Mutations in a helical minibinder against a ribonucleotide reductase stimulatory protein

The starting design was a 73-residue helical minibinder that lay with its fourth helix across a surface made mostly of target loops, with some support from its third helix. The target was the ribonucleotide reductase stimulatory protein from Bacillaceae. All structures and outcomes described here are computed predictions, plausible but unverified by experiment.

Target sequence: MLIAYLSLTGNVREFVEKTGMKSVEINYSDPCEEMDEPFIVIVPSYDEQITEVISSFVDYQMNRSHLIGFVGSGNLNFDGDYCFNAKDLSKKYNKPLLYTFEFSGTNNDLLNFKEELNHYAGTGIK

Starting design: NFRFKLSPELYELMKRQFGDIVIEVYQAVNKQDSVYEQVAALIEIAQENKAASKIADIFIMSLFKEAREKAAQ

The predicted pose of the binder on its target:
Amino acid sequence: MLIAYLSLTGNVREFVEKTGMKSVEINYSDPCEEMDEPFIVIVPSYDEQITEVISSFVDYQMNRSHLIGFVGSGNLNFDGDYCFNAKDLSKKYNKPLLYTFEFSGTNNDLLNFKEELNHYAGTGIK
Amino acid sequence: NFRFKLSPELYELMKRQFGDIVIEVYQAVNKQDSVYEQVAALIEIAQENKAASKIADIFIMSLFKEAREKAAQ
């Protein structure tokens, strides 16, 4: 299972690095990269332009056919807007919102994230 | 001219959680005149200083929320 992610301030990138999993960083300015294996997308939460960038990535070539689901990074200070980009993408593509965490996540977030992934990828994530 | 204002409650919570660096980041943001320039400054600050990355996330989300609310008036 592959992680595709977008990171502007480094928080999402730090989480992904802590997972130790194979990953691809989505280029905000040119999100056209082909994925040829099952993947998830990890998304920060800022504005609707984030949803548009991720949509361009998911819609590129055959990427959508390999998409498993979304994960959101957010900030609970925003209540109902918590992880809204990931929530909007989950609804748009009819794919599960697998997990949410704040900023770069905690050790519990890493454990819970990996446990959730075991349900979808058929791969053992240690 | 766009002036970025945090609620006093959130600003005090951030100062308590992150320390005086919040003051420096807030001042740097308010040197910029537009939401786009303010967001760009926050991204640059976060890339140069990991201690500011969480502050930048909070400020960027707050900036966009305030800009949306002003546009709806």

At the centre, binder D57 hydrogen-bonded to target T9, N11 and Y46 and rested against F103. Binder S53 also bonded to target N11, while binder K54 and I58 leaned on target F103. Further along the helix, I60, M61 and F64 gathered around target Y46, with M61 extending to the target's F78, D81 and F84, and F64 to its D47. From the third helix, I43 met target L8 and A46 met target T9.

The first candidate carried M61Q, and predicted binding improved. The methionine had spread across target Y46, F78, D81 and F84, whereas the glutamine settled against F78 alone. Although the site is largely aromatic, it includes an aspartate, and a polar amide that stops short of F84 may have suited it better. M61Q became part of the working design.

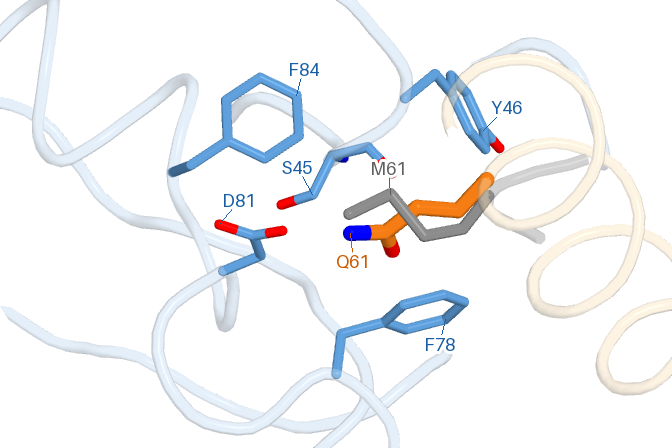
M61Q is shown with the old side chain in gray, the new one in orange, and target S45, Y46, F78, D81 and F84 in blue. Throughout, dashed lines are the polar contacts of just the one model drawn; the text follows the consensus of the predictions, so the two can differ.

The K50V variant was predicted to keep about the affinity of the working design. The lysine, on the binder's fourth helix, only grazed target E14, and the valine found no lasting partner. So tenuous a contact apparently cost little to give up, but nothing was gained, and the lysine stayed.

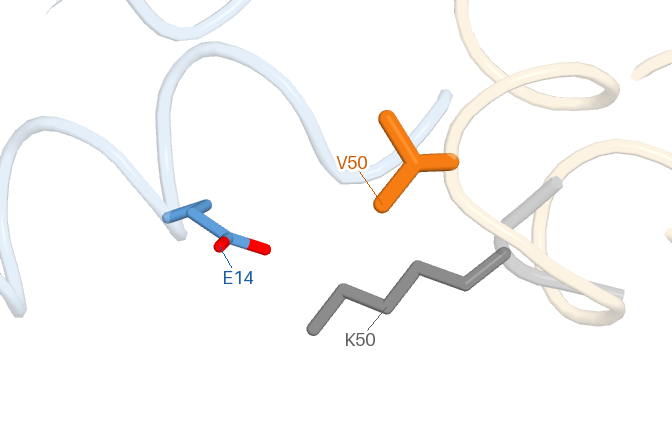
K50V is shown beside target E14.

With K50A in the binder, computed affinity held steady. Alanine also gave up the glancing contact with target E14. Two uncharged replacements with the same result suggested that the positive charge was contributing little at this stage. The working design was unchanged.

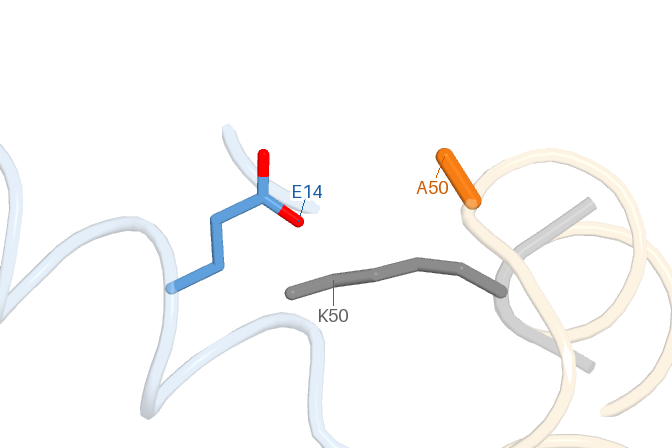
K50A is shown beside target E14.

For S62N, the prediction was that binding deteriorated sharply. This fourth-helix serine had just brushed target F78, and the larger asparagine pressed against the ring. Binder K65 also came onto F78, and binder R68 formed a salt bridge with target D81. The added contacts did not explain the loss, though they may reflect a less favorable seating of this end of the helix. Serine was retained.

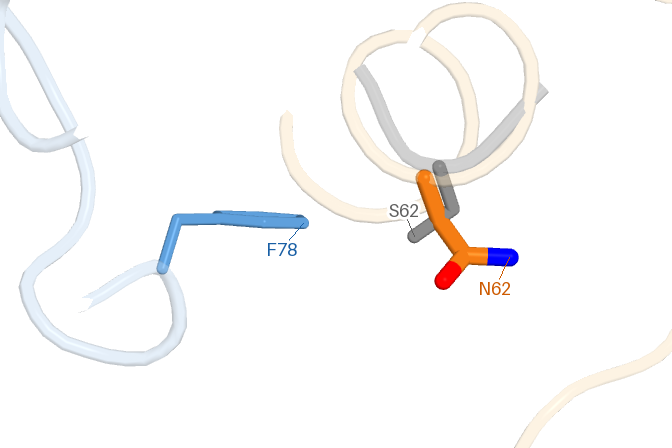
S62N is shown with target F78.

Modelled affinity with L13R was improved. From the binder's first helix, leucine had scarcely reached target N77, while arginine made a hydrogen bond to it. A long side chain tipped with hydrogen-bond donors is a natural partner for an asparagine, which probably accounted for the gain. L13R joined M61Q in the working design.

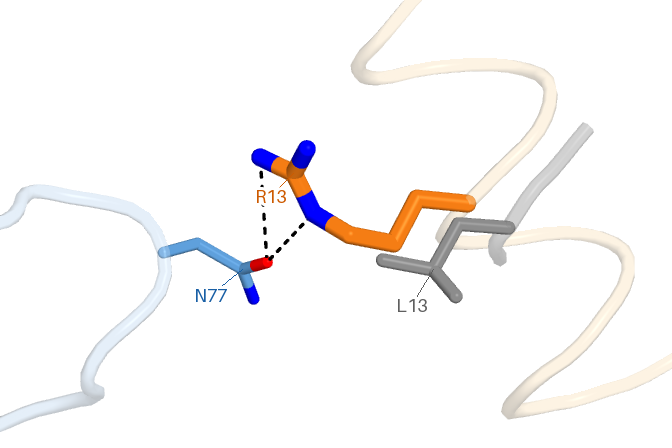
L13R is shown with target N77.

Next came L63T, for which predicted binding worsened. Neither residue at this fourth-helix position held a contact with the target, although in the variant binder S62 moved against target F78 and binder K65 paired with target D81. The cost may have arisen within the binder, since threonine is less hydrophobic than leucine and a poorer helix former. The mutation was dropped.

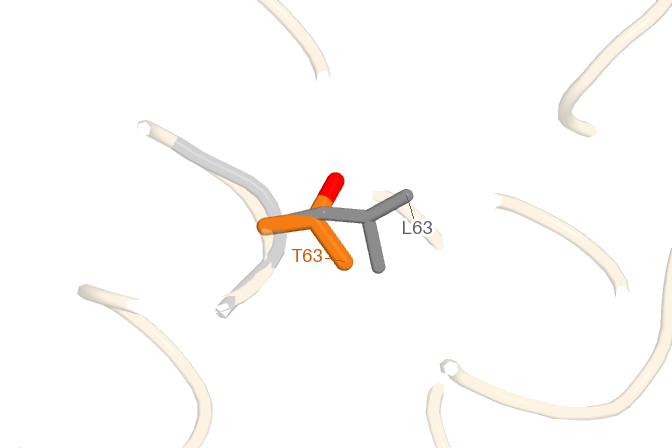
L63T is shown, with no target residue near enough to be drawn.

The K54Q variant was expected to bind about as well as the working design. Glutamine lay against target F103 just as lysine had. That contact probably relied on the methylene groups the two side chains share, with little need for the charge. K54 remained.

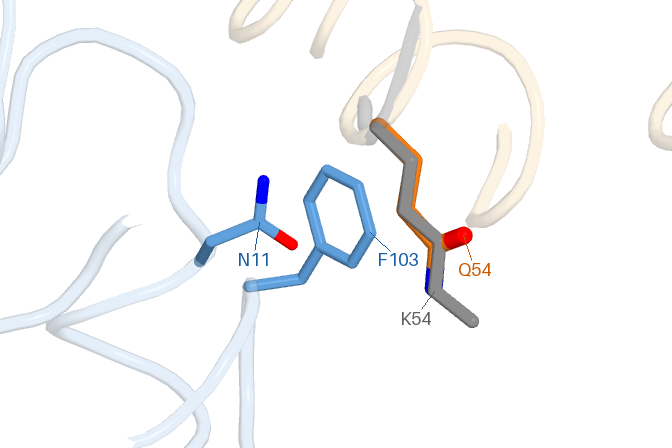
K54Q is shown with target N11 and F103.

When the binder carried F64Y, its modelled affinity stayed level. Both rings rested on target Y46 and D47, and the added hydroxyl picked up no new hydrogen bond. The aromatic ring seemed to be doing the work, and phenylalanine was kept.

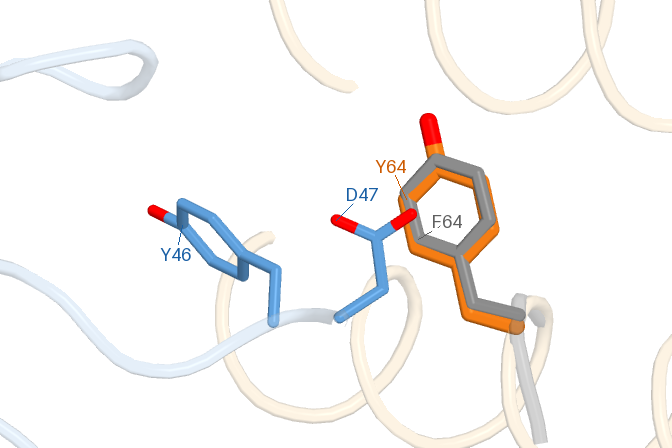
F64Y is shown with target Y46 and D47.

The result for Q61L was a large drop in predicted binding. In the working design, the glutamine by now touched target Y46 as well as F78. Leucine kept both and added F84. A hydrophobic residue looks an obvious choice among aromatic rings, yet leucine, like the original methionine, reached F84 and fared worse than glutamine, so Q61 stayed.

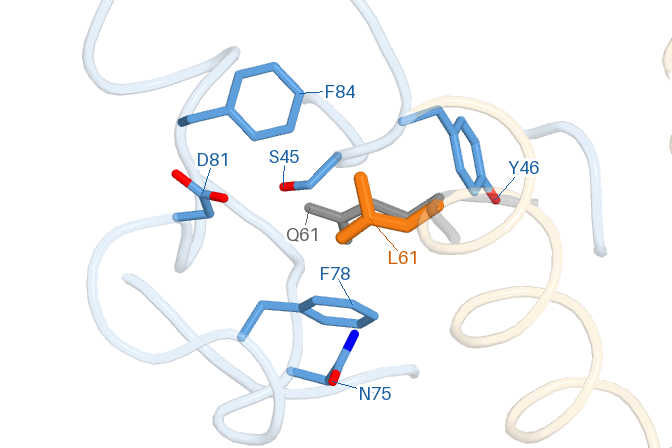
Q61L is shown among target S45, Y46, N75, F78, D81 and F84.

Computed affinity with S53A was higher. Alanine lost the serine's side-chain hydrogen bond to target N11 but preserved the backbone one. The hydroxyl may not have repaid the cost of shedding its water, and alanine's strong helical preference may have steadied the fourth helix. S53A was carried forward with L13R and M61Q.

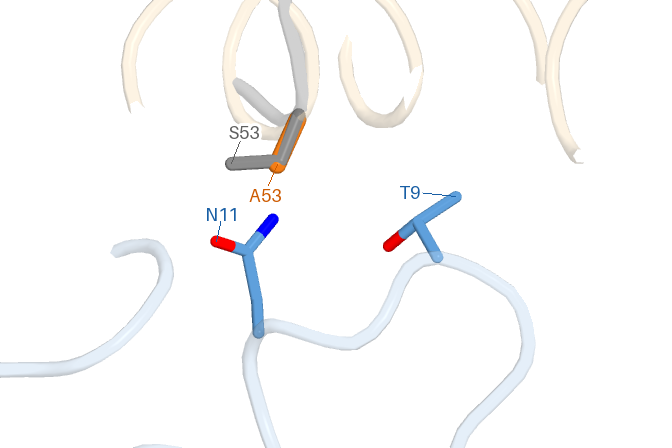
S53A is shown with target T9 and N11.

F64Y was then tried on this updated design, and predicted binding held. Tyrosine again made the same contacts with target Y46 and D47 as phenylalanine. The two rings thus appeared interchangeable in both backgrounds, and F64 was left in place.

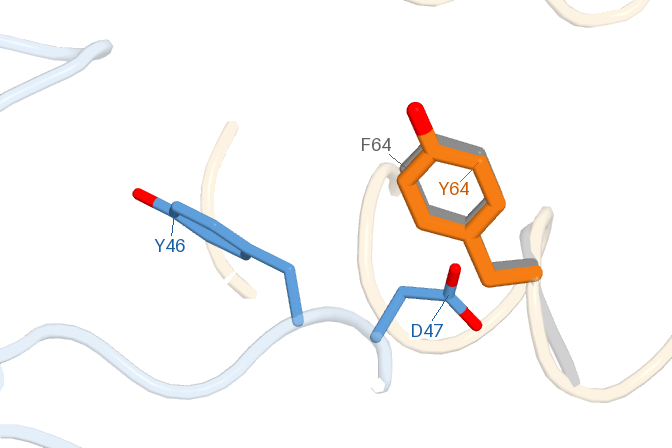
F64Y is shown in the updated design beside target Y46 and D47.

The A46L variant was predicted to lose a great deal of affinity. Leucine still met target T9 from the third helix, but a salt bridge that binder K50 had by then formed with target E14 disappeared. Since removing that lysine had been harmless earlier, the broken bridge may have been only a symptom, with the bulkier side chain nudging the binder away from the target. Alanine was kept.

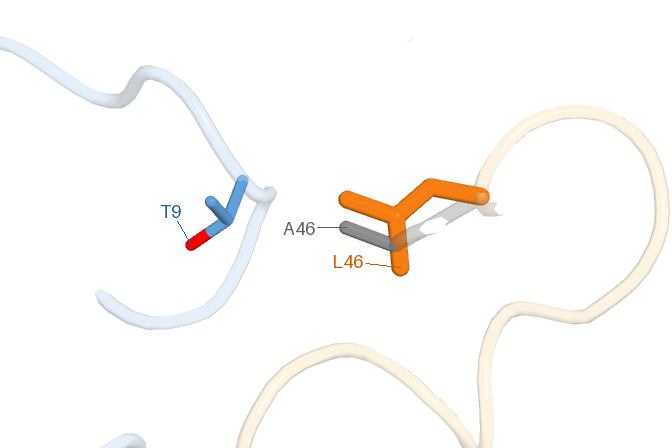
A46L is shown against target T9.

With Q61Y in the binder, expected affinity fell steeply. Tyrosine kept the contact with target F78, left Y46, and reached F84 and D81, hydrogen-bonding to the aspartate. Binder I58 also gained a contact with target N75. Methionine, leucine and tyrosine had now all touched F84 and all done worse than glutamine, which suggested that pushing hydrophobic bulk into that corner was unfavorable. The working design retained Q61.

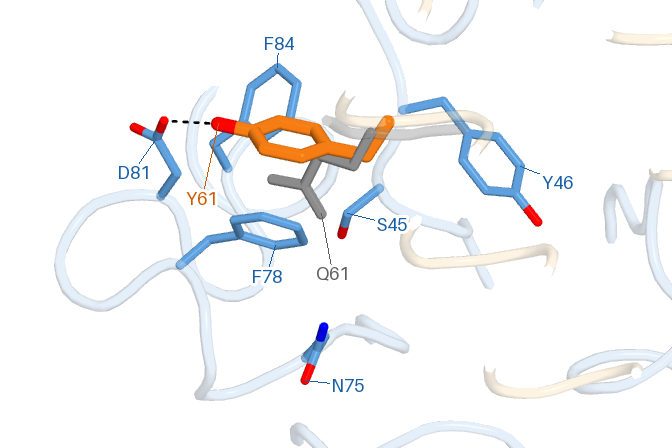
Q61Y is shown among target S45, Y46, N75, F78, D81 and F84.

For A53V, modelled binding deteriorated severely. The backbone hydrogen bond to target N11 was lost, leaving the valine in only faint contact with T9 and N11. Serine and alanine had both allowed that bond, so the branched side chain was probably too bulky for the close approach it requires. A53 stayed.

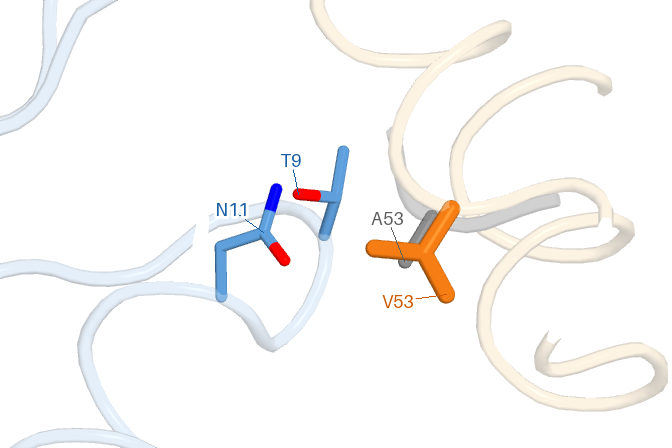
A53V is shown with target T9 and N11.

Predicted affinity with D57W was badly compromised. The aspartate had tied together target T9, N11 and Y46 through hydrogen bonds while sitting against F103. With tryptophan, the binder could not be placed reliably on the target, so there were no new contacts to interpret. Presumably the large indole could neither fit the space nor replace the carboxylate as an acceptor. The aspartate was retained.

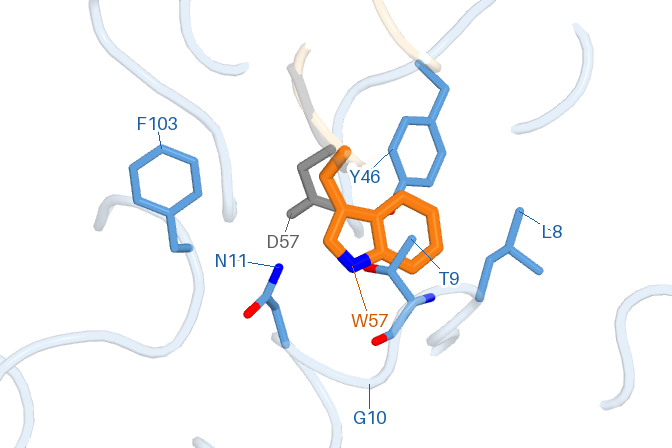
D57W is shown laid onto the earlier design's pose, with target L8, T9, G10, N11, Y46 and F103.

Another candidate carried R13Y, and computed binding was about the same. Tyrosine lay against target N77 where arginine had hydrogen-bonded to it, and elsewhere binder I58 met target N75 and binder Q61 met target S45. Engaging N77 by either means seemed to serve, whereas the original leucine had hardly reached it. Arginine remained in the working design.

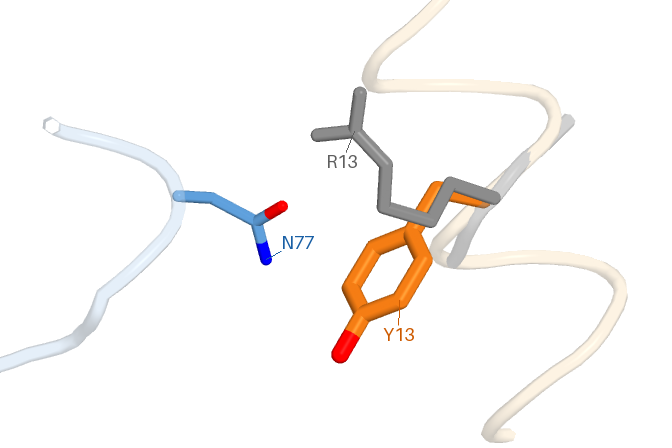
R13Y is shown with target N77.

The best design overall combined L13R, S53A and M61Q. It was predicted to bind far better than the starting design, and its interface was modelled with confidence.

Final design: NFRFKLSPELYERMKRQFGDIVIEVYQAVNKQDSVYEQVAALIEIAQENKAAAKIADIFIQSLFKEAREKAAQ

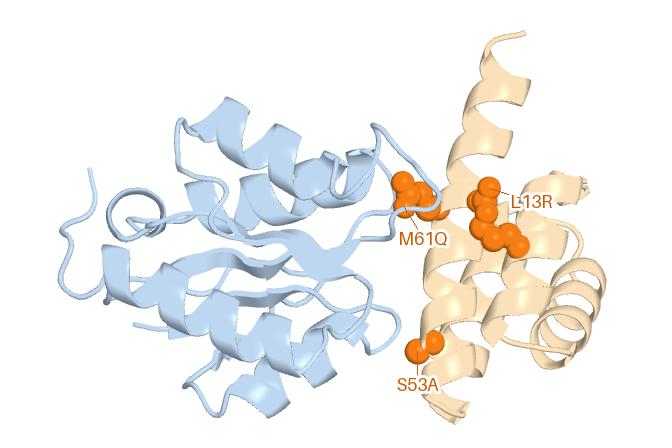
The whole final complex is shown with the target in pale blue, the binder in pale orange, and the side chains that differ from the start as orange spheres.

Taken together, the predictions favored a helix held close to target T9, N11 and Y46, with an aspartate at binder position 57 supplying the central hydrogen bonds. They favored small residues nearby: alanine at 53, which permitted the backbone bond to target N11, and alanine at 46, against target T9. Around these lay nonpolar contacts that were never varied, with binder I43 on target L8, I58 on target F78 and F103, and I60 on target Y46. Position 61 did best with glutamine despite its aromatic surroundings, and position 13 with a side chain able to engage target N77, either arginine or tyrosine, alongside binder L10.

There was more latitude at binder position 64, which took phenylalanine or tyrosine, and at 54, which took lysine or glutamine. K50 was replaceable early on, but was not retested once it formed its salt bridge with target E14. The predictions argued against added bulk at 46, 53 and 57, against hydrophobic or aromatic residues at 61 that reach target F84, and against asparagine at 62 or threonine at 63. Several of those mutations added contacts while lowering predicted affinity, so a close fit appeared to matter more to this target than a larger footprint.